Mutating a minibinder against a ricin B lectin domain

Target, a ricin B lectin domain-containing protein from Actinomycetes: MSFTAPAAGSRVYLVLSTTEAGTAVFGDAVEYFTLGGSSTGPVPGTYRIVNRNSGKPLAIAGNSTADGAEAVQQTGTAAWTVGTVQGDAYTLRYTASGKALDVNGSAATVGLQLWQWSADGGTNQQWYLCPTGDGYYTIAGHDSGLVADVYGRAATGGAQVVQWSANNGPNQQWQLTPA

Starting binder, 94 residues: FELTGDRVTRDVTNSNGTSYRVTIFREGDTIVRIIRLRDGVDVIARIDGRTLDIEIANVPANVNVFIRIIFDDGRIFDITELNGDPDSITVVQQ

This is the structural model for those sequences.
């Protein structure tokens, strides 16, 4: 079966699952790679990660340093250190806490609240930054392929950031602006 | 990702406890990525320029395979093979 990428250097991810006599619910594997051209994601560095819909940075509620503090969008200067891991994946570490953007229990639940957690190298703290082609990225979790999403397309500060099925909405699109 | 040497093999253990193996090598201008799932199923991605070719192999008779391909332009393709039957393969664009 053959497929063609929209442009050179386009990124693709595969969600693969097997089941016995049942409906596939969650992928057994998630792989991310490029087709043609150079595989250039963002340069590692410190960025504000600004939601396209609201103009607000990705942040942690109350600027907390605690494990399990919730990911939100918030007016201000919240910033994340974006670093590479093996393959094309990234870690996102909140500058105020040094903690990683994390999926609780590696769950594949659509609508699950994202949070920060002490960095532990787990694949539930690994993200693909998938370019939209017009200067934004989706932020896809390694374990599920679900993307960071401002719940309900809210424009307000303090609104939840959850994982959601990709739908090309501007509330799922983020711009990396040097901090 | 840069391929160095003849081939690269990595074992991935997901935080949810599932695992798989990826083997990557070059055949001419084609990069071959073999994703070996825990039940012995192979999903083979052949990458030649902007072209992606997907092959499914070694599927046990009682196993269904689901593959979702997501491009960064928003196109999504779902591939399904039922009960290890290659004649059951469907491709649906979402």
């Amino acid at each position: 079966m053959s497929f063609t990428a929209p442009a050179a250097g386009s990124r693709v991810y595969l969600v693969l699952s097997t089941t016995e006599a049942g409906t596939a619910v969650f992928g057994d594997a998630v792989e991310y790679f490029t087709l043609g051209g150079s595989s250039t994601g963002p340069v590692p560095g410190t960025y504000r990660i600004v939601n396209r819909n609201s103009g607000k940075p990705l942040a942690i509620a109350g600027n907390s340093t605690a494990d399990g503090a919730e990911a939100v969008q918030q007016t201000g200067t919240a910033a994340w250190t974006v670093g590479t891991v093996q393959g094309d994946a990234y870690t996102l570490r909140y500058t105020a806490s040094g903690k990683a953007l994390d999926v609780n229990g590696s769950a594949a639940t659509v609508g699950l609240q994202l949070w920060q957690w002490s960095a532990d190298g787990g694949t539930n703290q690994q993200w693909y930054l998938c370019p939209t082609g017009d200067g934004y990225y989706t932020i896809a979790g390694h374990d599920s392929g679900l993307v960071a999403d401002v719940y309900g397309r809210a424009a307000t500060g303090g609104a939840q950031v959850v994982q959601w099925s990709a739908n090309n909405g501007p509330n799922q699109q983020w711009q990396l602006t040097p901090a | 990702f840069e391929l160095t040497g003849d081939r690269v093999t990595r074992d991935v253990t997901n935080s949810n406890g599932t695992s798989y193996r990826v083997t990557i090598f070059r055949e001419g201008d084609t990069i071959v990525r073999i994703i070996r799932l825990r039940d012995g199923v192979d999903v083979i991605a052949r990458i030649d320029g902007r072209t992606l070719d997907i092959e499914i192999a070694n599927v046990p008779a009682n196993v269904n395979v689901f593959i979702r391909i997501i491009f960064d332009d928003g196109r999504i393709f779902d591939i399904t093979e039922l009960n290890g039957d290659p004649d059951s393969i469907t491709v649906v664009q979402q």

The site centred on the target's N-terminal strands, where binder strands paired with Met1, Phe3 and the stretch from Arg11 to Thr19. Nearby, the target offered hydrophobic Leu14, Leu16, Phe33 and Leu35, acidic Asp28 and Glu31, and several polar loops. All structures and effects were computed predictions, not measurements.

Each step mutated the incumbent, the best design so far. Mutated residues belong to the binder, and the partners they touched belong to the target.

1. Val65 grazed target Ser17 and Thr18, and Phe66 paired its backbone with Ser17. The mutations p.Val65Asn and p.Phe66His left predicted binding about unchanged, and the incumbent stayed. Asn65 hydrogen-bonded to the Ser17 backbone, while His66 kept the pairing and reached Phe26. This edge apparently tolerated polar side chains.

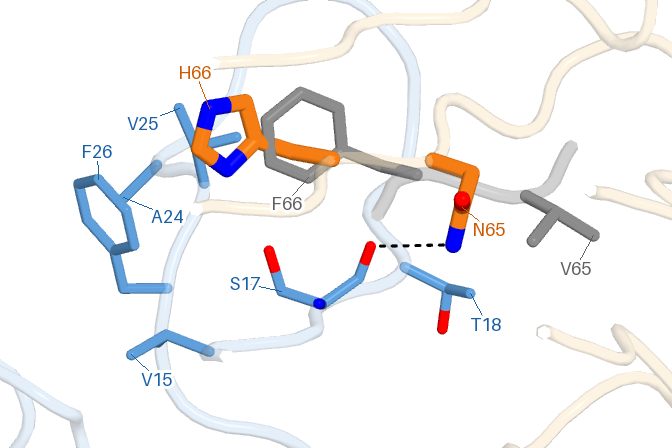
The p.Phe66His and p.Val65Asn mutations near target Ser17, Thr18 and Phe26, with old side chains gray, new ones orange and target residues blue. Here and below, any dashes link polar atoms that lie close in one sampled model; the discussion ignores those that don't recur across predictions.

2. Gly49 shared a backbone hydrogen bond with target Gly36, and Gly74 skimmed Asn168. When p.Gly49Ser and p.Gly74Lys were introduced, the predicted verdict was severe impairment, and both were dropped. The binder could not be placed reliably. Either position may have needed glycine's small size or backbone freedom.

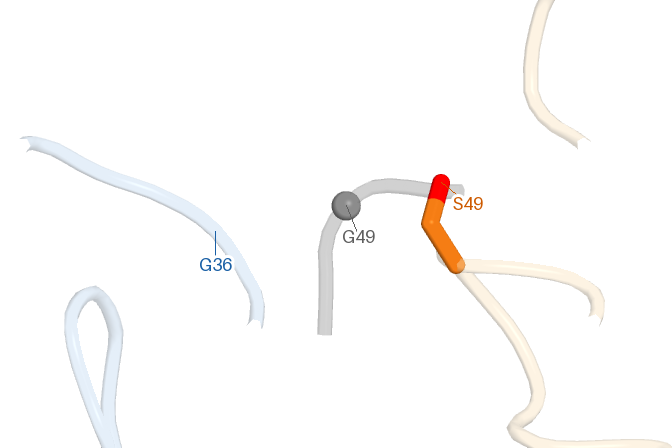
The p.Gly49Ser mutation beside target Gly36, overlaid on the incumbent's pose.

3. Asn62 lay at the fringe of target Thr19, Glu20 and Ala21, and Phe77 rested against Phe3. It seemed that p.Asn62Met with p.Phe77Arg left predicted affinity roughly where it was, so neither was kept. Met62 remained peripheral. Arg77 still met Phe3, perhaps substituting its long aliphatic stem for the ring.

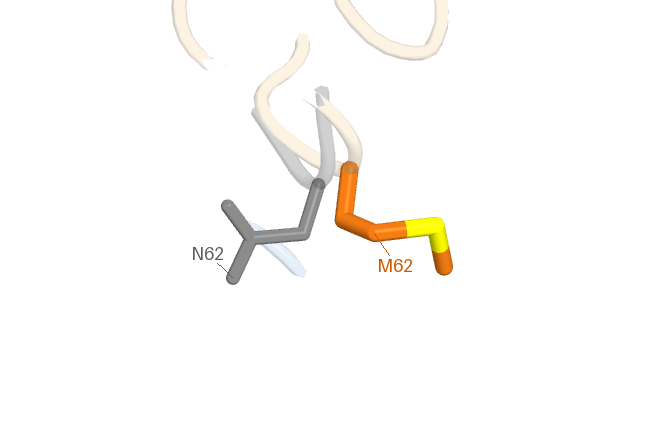
The p.Asn62Met mutation, with the old binder overlaid on the new pose and no target residue close enough to draw.

4. Leu52 paired with the target Phe3 backbone and nestled against Phe33 and Leu35, while Asn64 paired with Thr19. Together, p.Leu52Lys and p.Asn64Asp greatly weakened predicted binding and were rejected. No dependable pose emerged. A charge in the hydrophobic patch was the likelier cause, although Asp64 could have contributed.

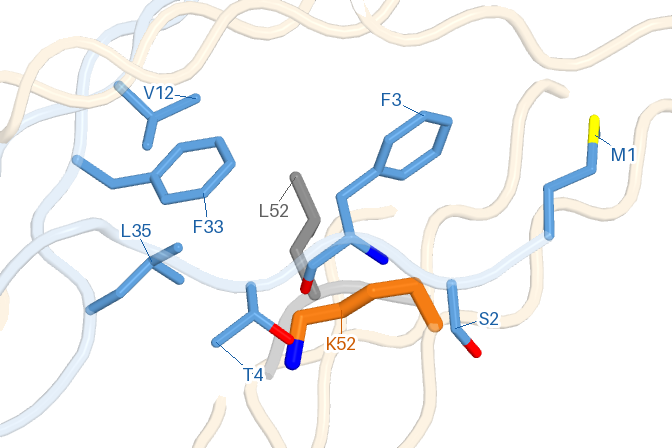
The p.Leu52Lys mutation among target Phe3, Phe33 and Leu35, overlaid on the incumbent's pose.

5. Arg10 formed a salt bridge with target Glu31, which Val22 also touched. With p.Arg10Gln and p.Val22Lys, the computed verdict was essentially no change, and the incumbent stood. Gln10 made no lasting contact, but Lys22 took up a salt bridge to Glu31. Moving the positive charge probably compensated for the loss.

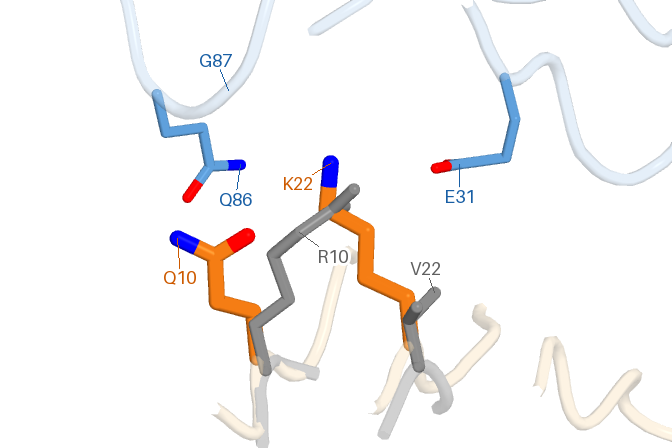
The p.Val22Lys and p.Arg10Gln mutations near target Glu31.

6. Ile54 paired with the target Met1 backbone and contacted Met1, Phe3 and Leu14; Ile70 paired with and lay against Tyr13. The mutations p.Ile54Arg and p.Ile70Gln appeared to leave predicted affinity far lower and were discarded. The complex became uncertain. Both replaced strand-favouring hydrophobic residues with polar ones, so either might have disrupted the pairing.

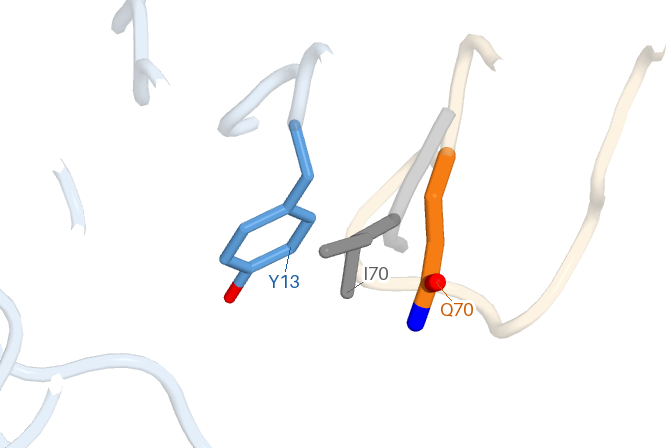
The p.Ile70Gln mutation beside target Tyr13.

7. Arg68 paired its backbone with target Val15. The mutation p.Arg68Met strengthened predicted binding, and this variant became the incumbent. Met68 retained the pairing and added contact with Phe26, suggesting that a flexible, uncharged side chain suited this nonpolar spot. Elsewhere, binder Asn14 exchanged target Asp28 for Asp143, and binder Asn16 engaged target Ser106.

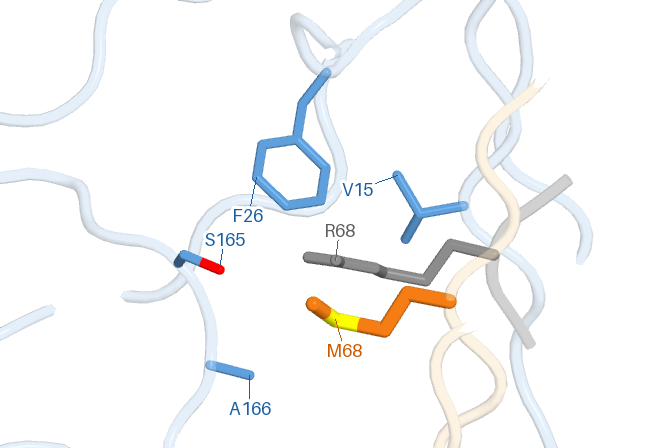
The p.Arg68Met mutation near target Val15, Phe26 and Ala166.

8. Arg38 formed a salt bridge with target Asp28, and Asn64 hydrogen-bonded to the backbones of Thr19 and Gly22. When p.Arg38Tyr and p.Asn64Leu were introduced, the predicted verdict was impairment, and neither was retained. Tyr38 hardly reached Asp28, while Leu64 stayed paired and leaned on Thr19 but lost the Gly22 bond. The new nonpolar contact probably could not repay the lost polar ones.

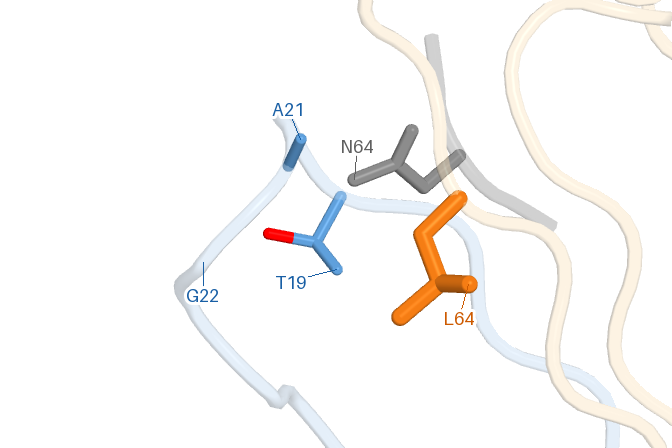
The p.Asn64Leu mutation near target Thr19, Ala21 and Gly22.

9. Ile56 touched target Met1, and Phe77 touched Phe3. It seemed that p.Ile56Pro with p.Phe77Tyr left predicted affinity much lower, so the incumbent remained. No trustworthy arrangement was found. Position 77 had accepted arginine in step 3, which cast more suspicion on proline, a residue whose missing amide hydrogen and constrained backbone suit strands poorly.

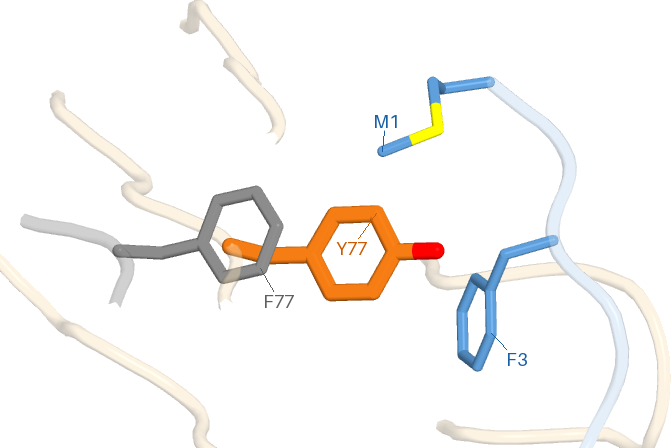
The p.Phe77Tyr mutation near target Met1 and Phe3.

10. Val43 contacted target Leu16, and Asp73 contacted Pro6. The mutations p.Val43Leu and p.Asp73Thr weakened predicted binding and were set aside. Leu43 reached Leu14 as well as Leu16, and Thr73 kept Pro6, though binder Asn16 lost its hydrogen bond to target Ser106. These contacts did not clearly explain the decline.

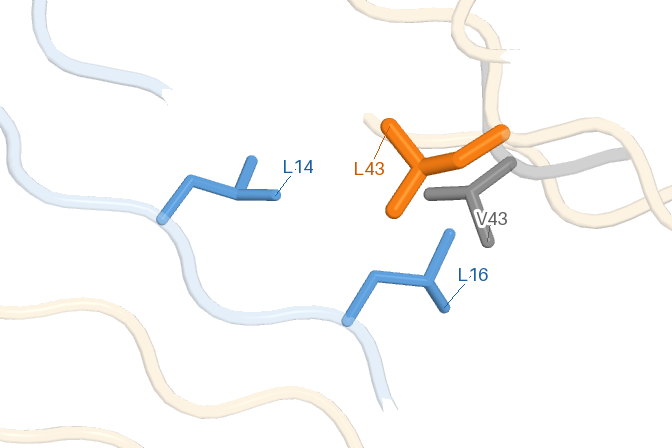
The p.Val43Leu mutation beside target Leu14 and Leu16.

11. Leu37 touched target Leu16. Asp72 lay against Ser10, Arg11 and Pro131 and hydrogen-bonded to the Arg11 and Gly133 backbones. For p.Leu37Trp with p.Asp72Trp, the computed verdict was severe impairment, and both were dropped. Trp37 spread onto Thr18 and Asp28, while binder Asp39 and Val41 lost target Thr18. Trp72 bonded to Ser10 but gave up Gly133 and the side-chain bond to Arg11. The bulky rings may have displaced better-fitting contacts.

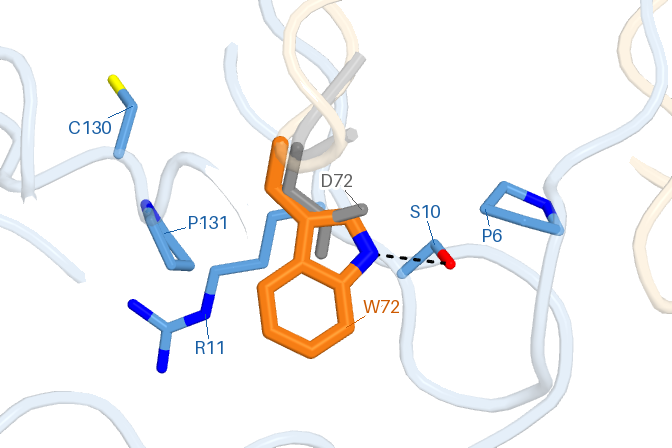
The p.Asp72Trp mutation near target Ser10, Arg11 and Pro131.

12. Val41 rested on target Thr18, and Leu52 on Phe33 and Leu35. The mutations p.Val41Ala and p.Leu52Ile appeared to leave predicted affinity about where it was, and the incumbent held. Ala41 largely withdrew from Thr18, while Ile52 kept its partners and added side-chain contact with Phe3. The patch seemed to accept another hydrophobic shape, although opposing effects could have cancelled.

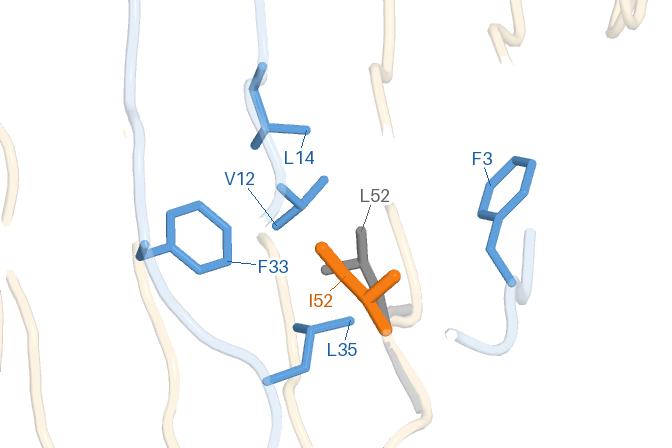
The p.Leu52Ile mutation among target Phe3, Phe33 and Leu35.

13. Val63 contacted target Thr18, and Asp72 bridged Arg11 and Gly133. Together, p.Val63Leu and p.Asp72Glu weakened predicted binding and were rejected. Leu63 shifted to Glu20, and binder Asp39 and Val41 also lost target Thr18. Glu72 kept Gly133 but lost its bonds to Arg11. As in step 11, aspartate's short reach seemed to fit better, but both steps also disturbed contacts at Thr18.

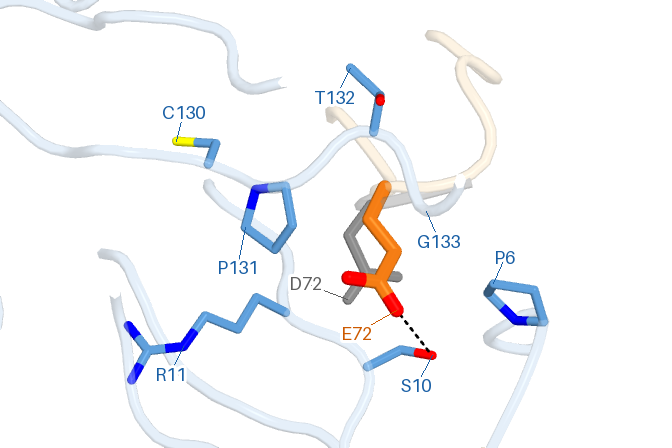
The p.Asp72Glu mutation near target Ser10, Arg11, Pro131 and Gly133.

14. Leu52 sat against target Phe33 and Leu35, while Phe66 paired with Ser17 and touched Thr23. When p.Leu52Met and p.Phe66Leu were introduced, the predicted verdict was improvement, and both entered the incumbent. Met52 kept the same partners, and Leu66 stayed paired while trading Thr23 for Phe26. A better hydrophobic fit was plausible, but His66 had also reached Phe26 without benefit, and neither mutation was tested alone.

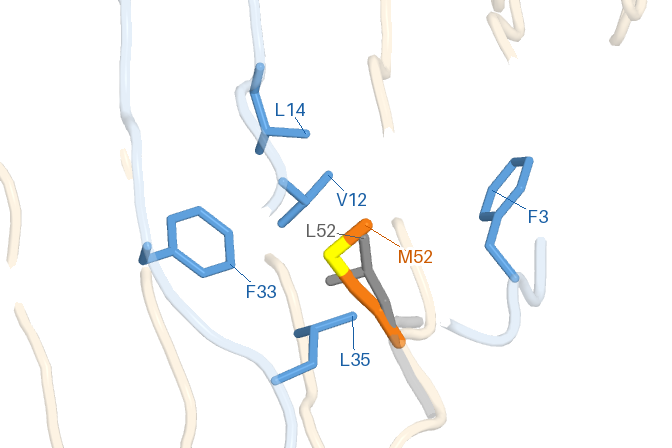
The p.Leu52Met mutation among target Phe3, Phe33 and Leu35.

15. Tyr20 lay against target Ala29 and Glu31 and hydrogen-bonded to Glu31 and the Val30 backbone. Phe71 contacted Phe3, Ala5 and Val12. It seemed that p.Tyr20Leu with p.Phe71Leu left predicted affinity far lower, and neither was kept. The binder's placement became unreliable. Leucine could not supply tyrosine's hydroxyl bonds and may have underfilled the space at 71.

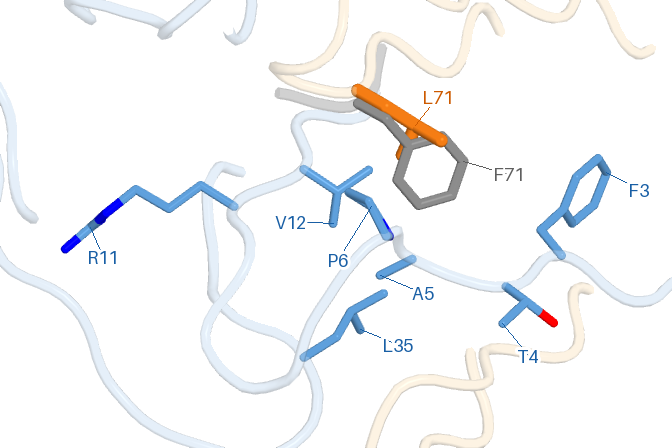
The p.Phe71Leu mutation among target Phe3, Ala5 and Val12, overlaid on the incumbent's pose.

16. Asn14 touched target Asp143, and Asn62 only brushed Thr19, Glu20 and Ala21. The mutations p.Asn14Lys and p.Asn62Thr strengthened predicted binding and were carried forward. Lys14 hydrogen-bonded to the backbones of Gly27, Asp28 and Asp143, and Thr62 bonded to Glu20. Binder Ser15 also gained a bond to target Asp143. Lysine's long, positive side chain probably suited this carbonyl-rich, acidic corner, though Thr62 may have shared the credit.

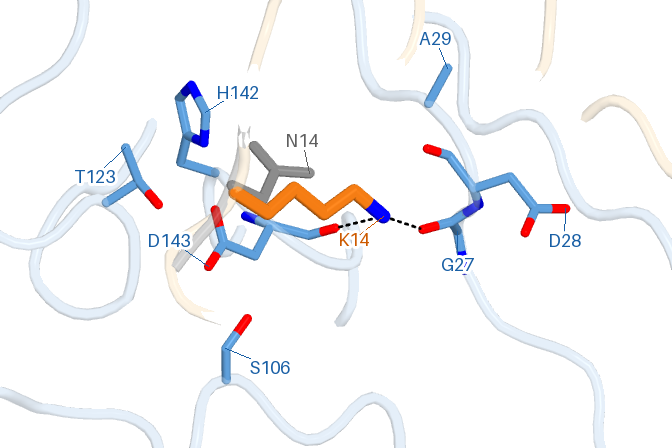
The p.Asn14Lys mutation near target Gly27, Asp28 and Asp143.

17. Met68 paired with target Val15 and now touched Ala166, while Phe71 contacted Phe3, Ala5 and Val12. With p.Met68Leu and p.Phe71Val, the computed verdict was severe impairment, and the incumbent stayed. Leu68 remained paired and leaned on Val15 instead of Ala166. Val71 reached only Phe3, and binder Ile54, Ile79 and Val91 all lost that target residue. Taken with step 15, this suggested that the ring at 71 supported the surrounding cluster, although it was never replaced alone.

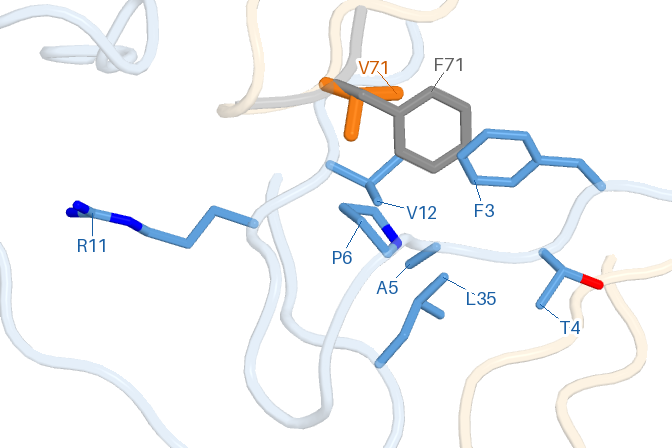
The p.Phe71Val mutation among target Phe3, Ala5 and Val12.

The best design came from step 16 and carried p.Asn14Lys, p.Leu52Met, p.Asn62Thr, p.Phe66Leu and p.Arg68Met. It was predicted to bind far better than the start, with a confidently modelled interface.

Final binder: FELTGDRVTRDVTKSNGTSYRVTIFREGDTIVRIIRLRDGVDVIARIDGRTMDIEIANVPATVNVLIMIIFDDGRIFDITELNGDPDSITVVQQ

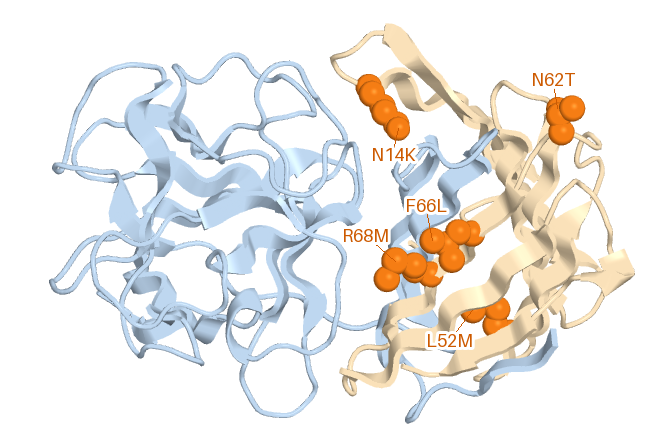
The whole final complex, with the target pale blue, the binder pale orange and side chains that differ from the start shown as orange spheres.

For this target, the predictions favoured a binder that preserved strand pairing, through positions 52 and 54 to target Phe3 and Met1, and through positions 64 to 72 along target Thr19 to Arg11. They favoured hydrophobic side chains over those strands: methionine at 52, isoleucine at 54 and 70, leucine at 66, phenylalanine at 71 and methionine at 68, the only gain traced to a single mutation.

Around that core, they favoured polar partners: Lys14 for the target backbone at Gly27, Asp28 and Asp143, Arg38 for target Asp28, Thr62 for target Glu20, Asp72 for the target Arg11 backbone, and Tyr20 with nearby positive charge for target Glu31.

The changes to avoid, all inferred from paired mutations, were charge at binder positions 52 or 54, proline at 56, smaller residues at 71, larger ones at 37 or 72, and replacement of Gly49 or Gly74. Extra contacts did little for predicted binding when established hydrogen bonds were lost alongside them.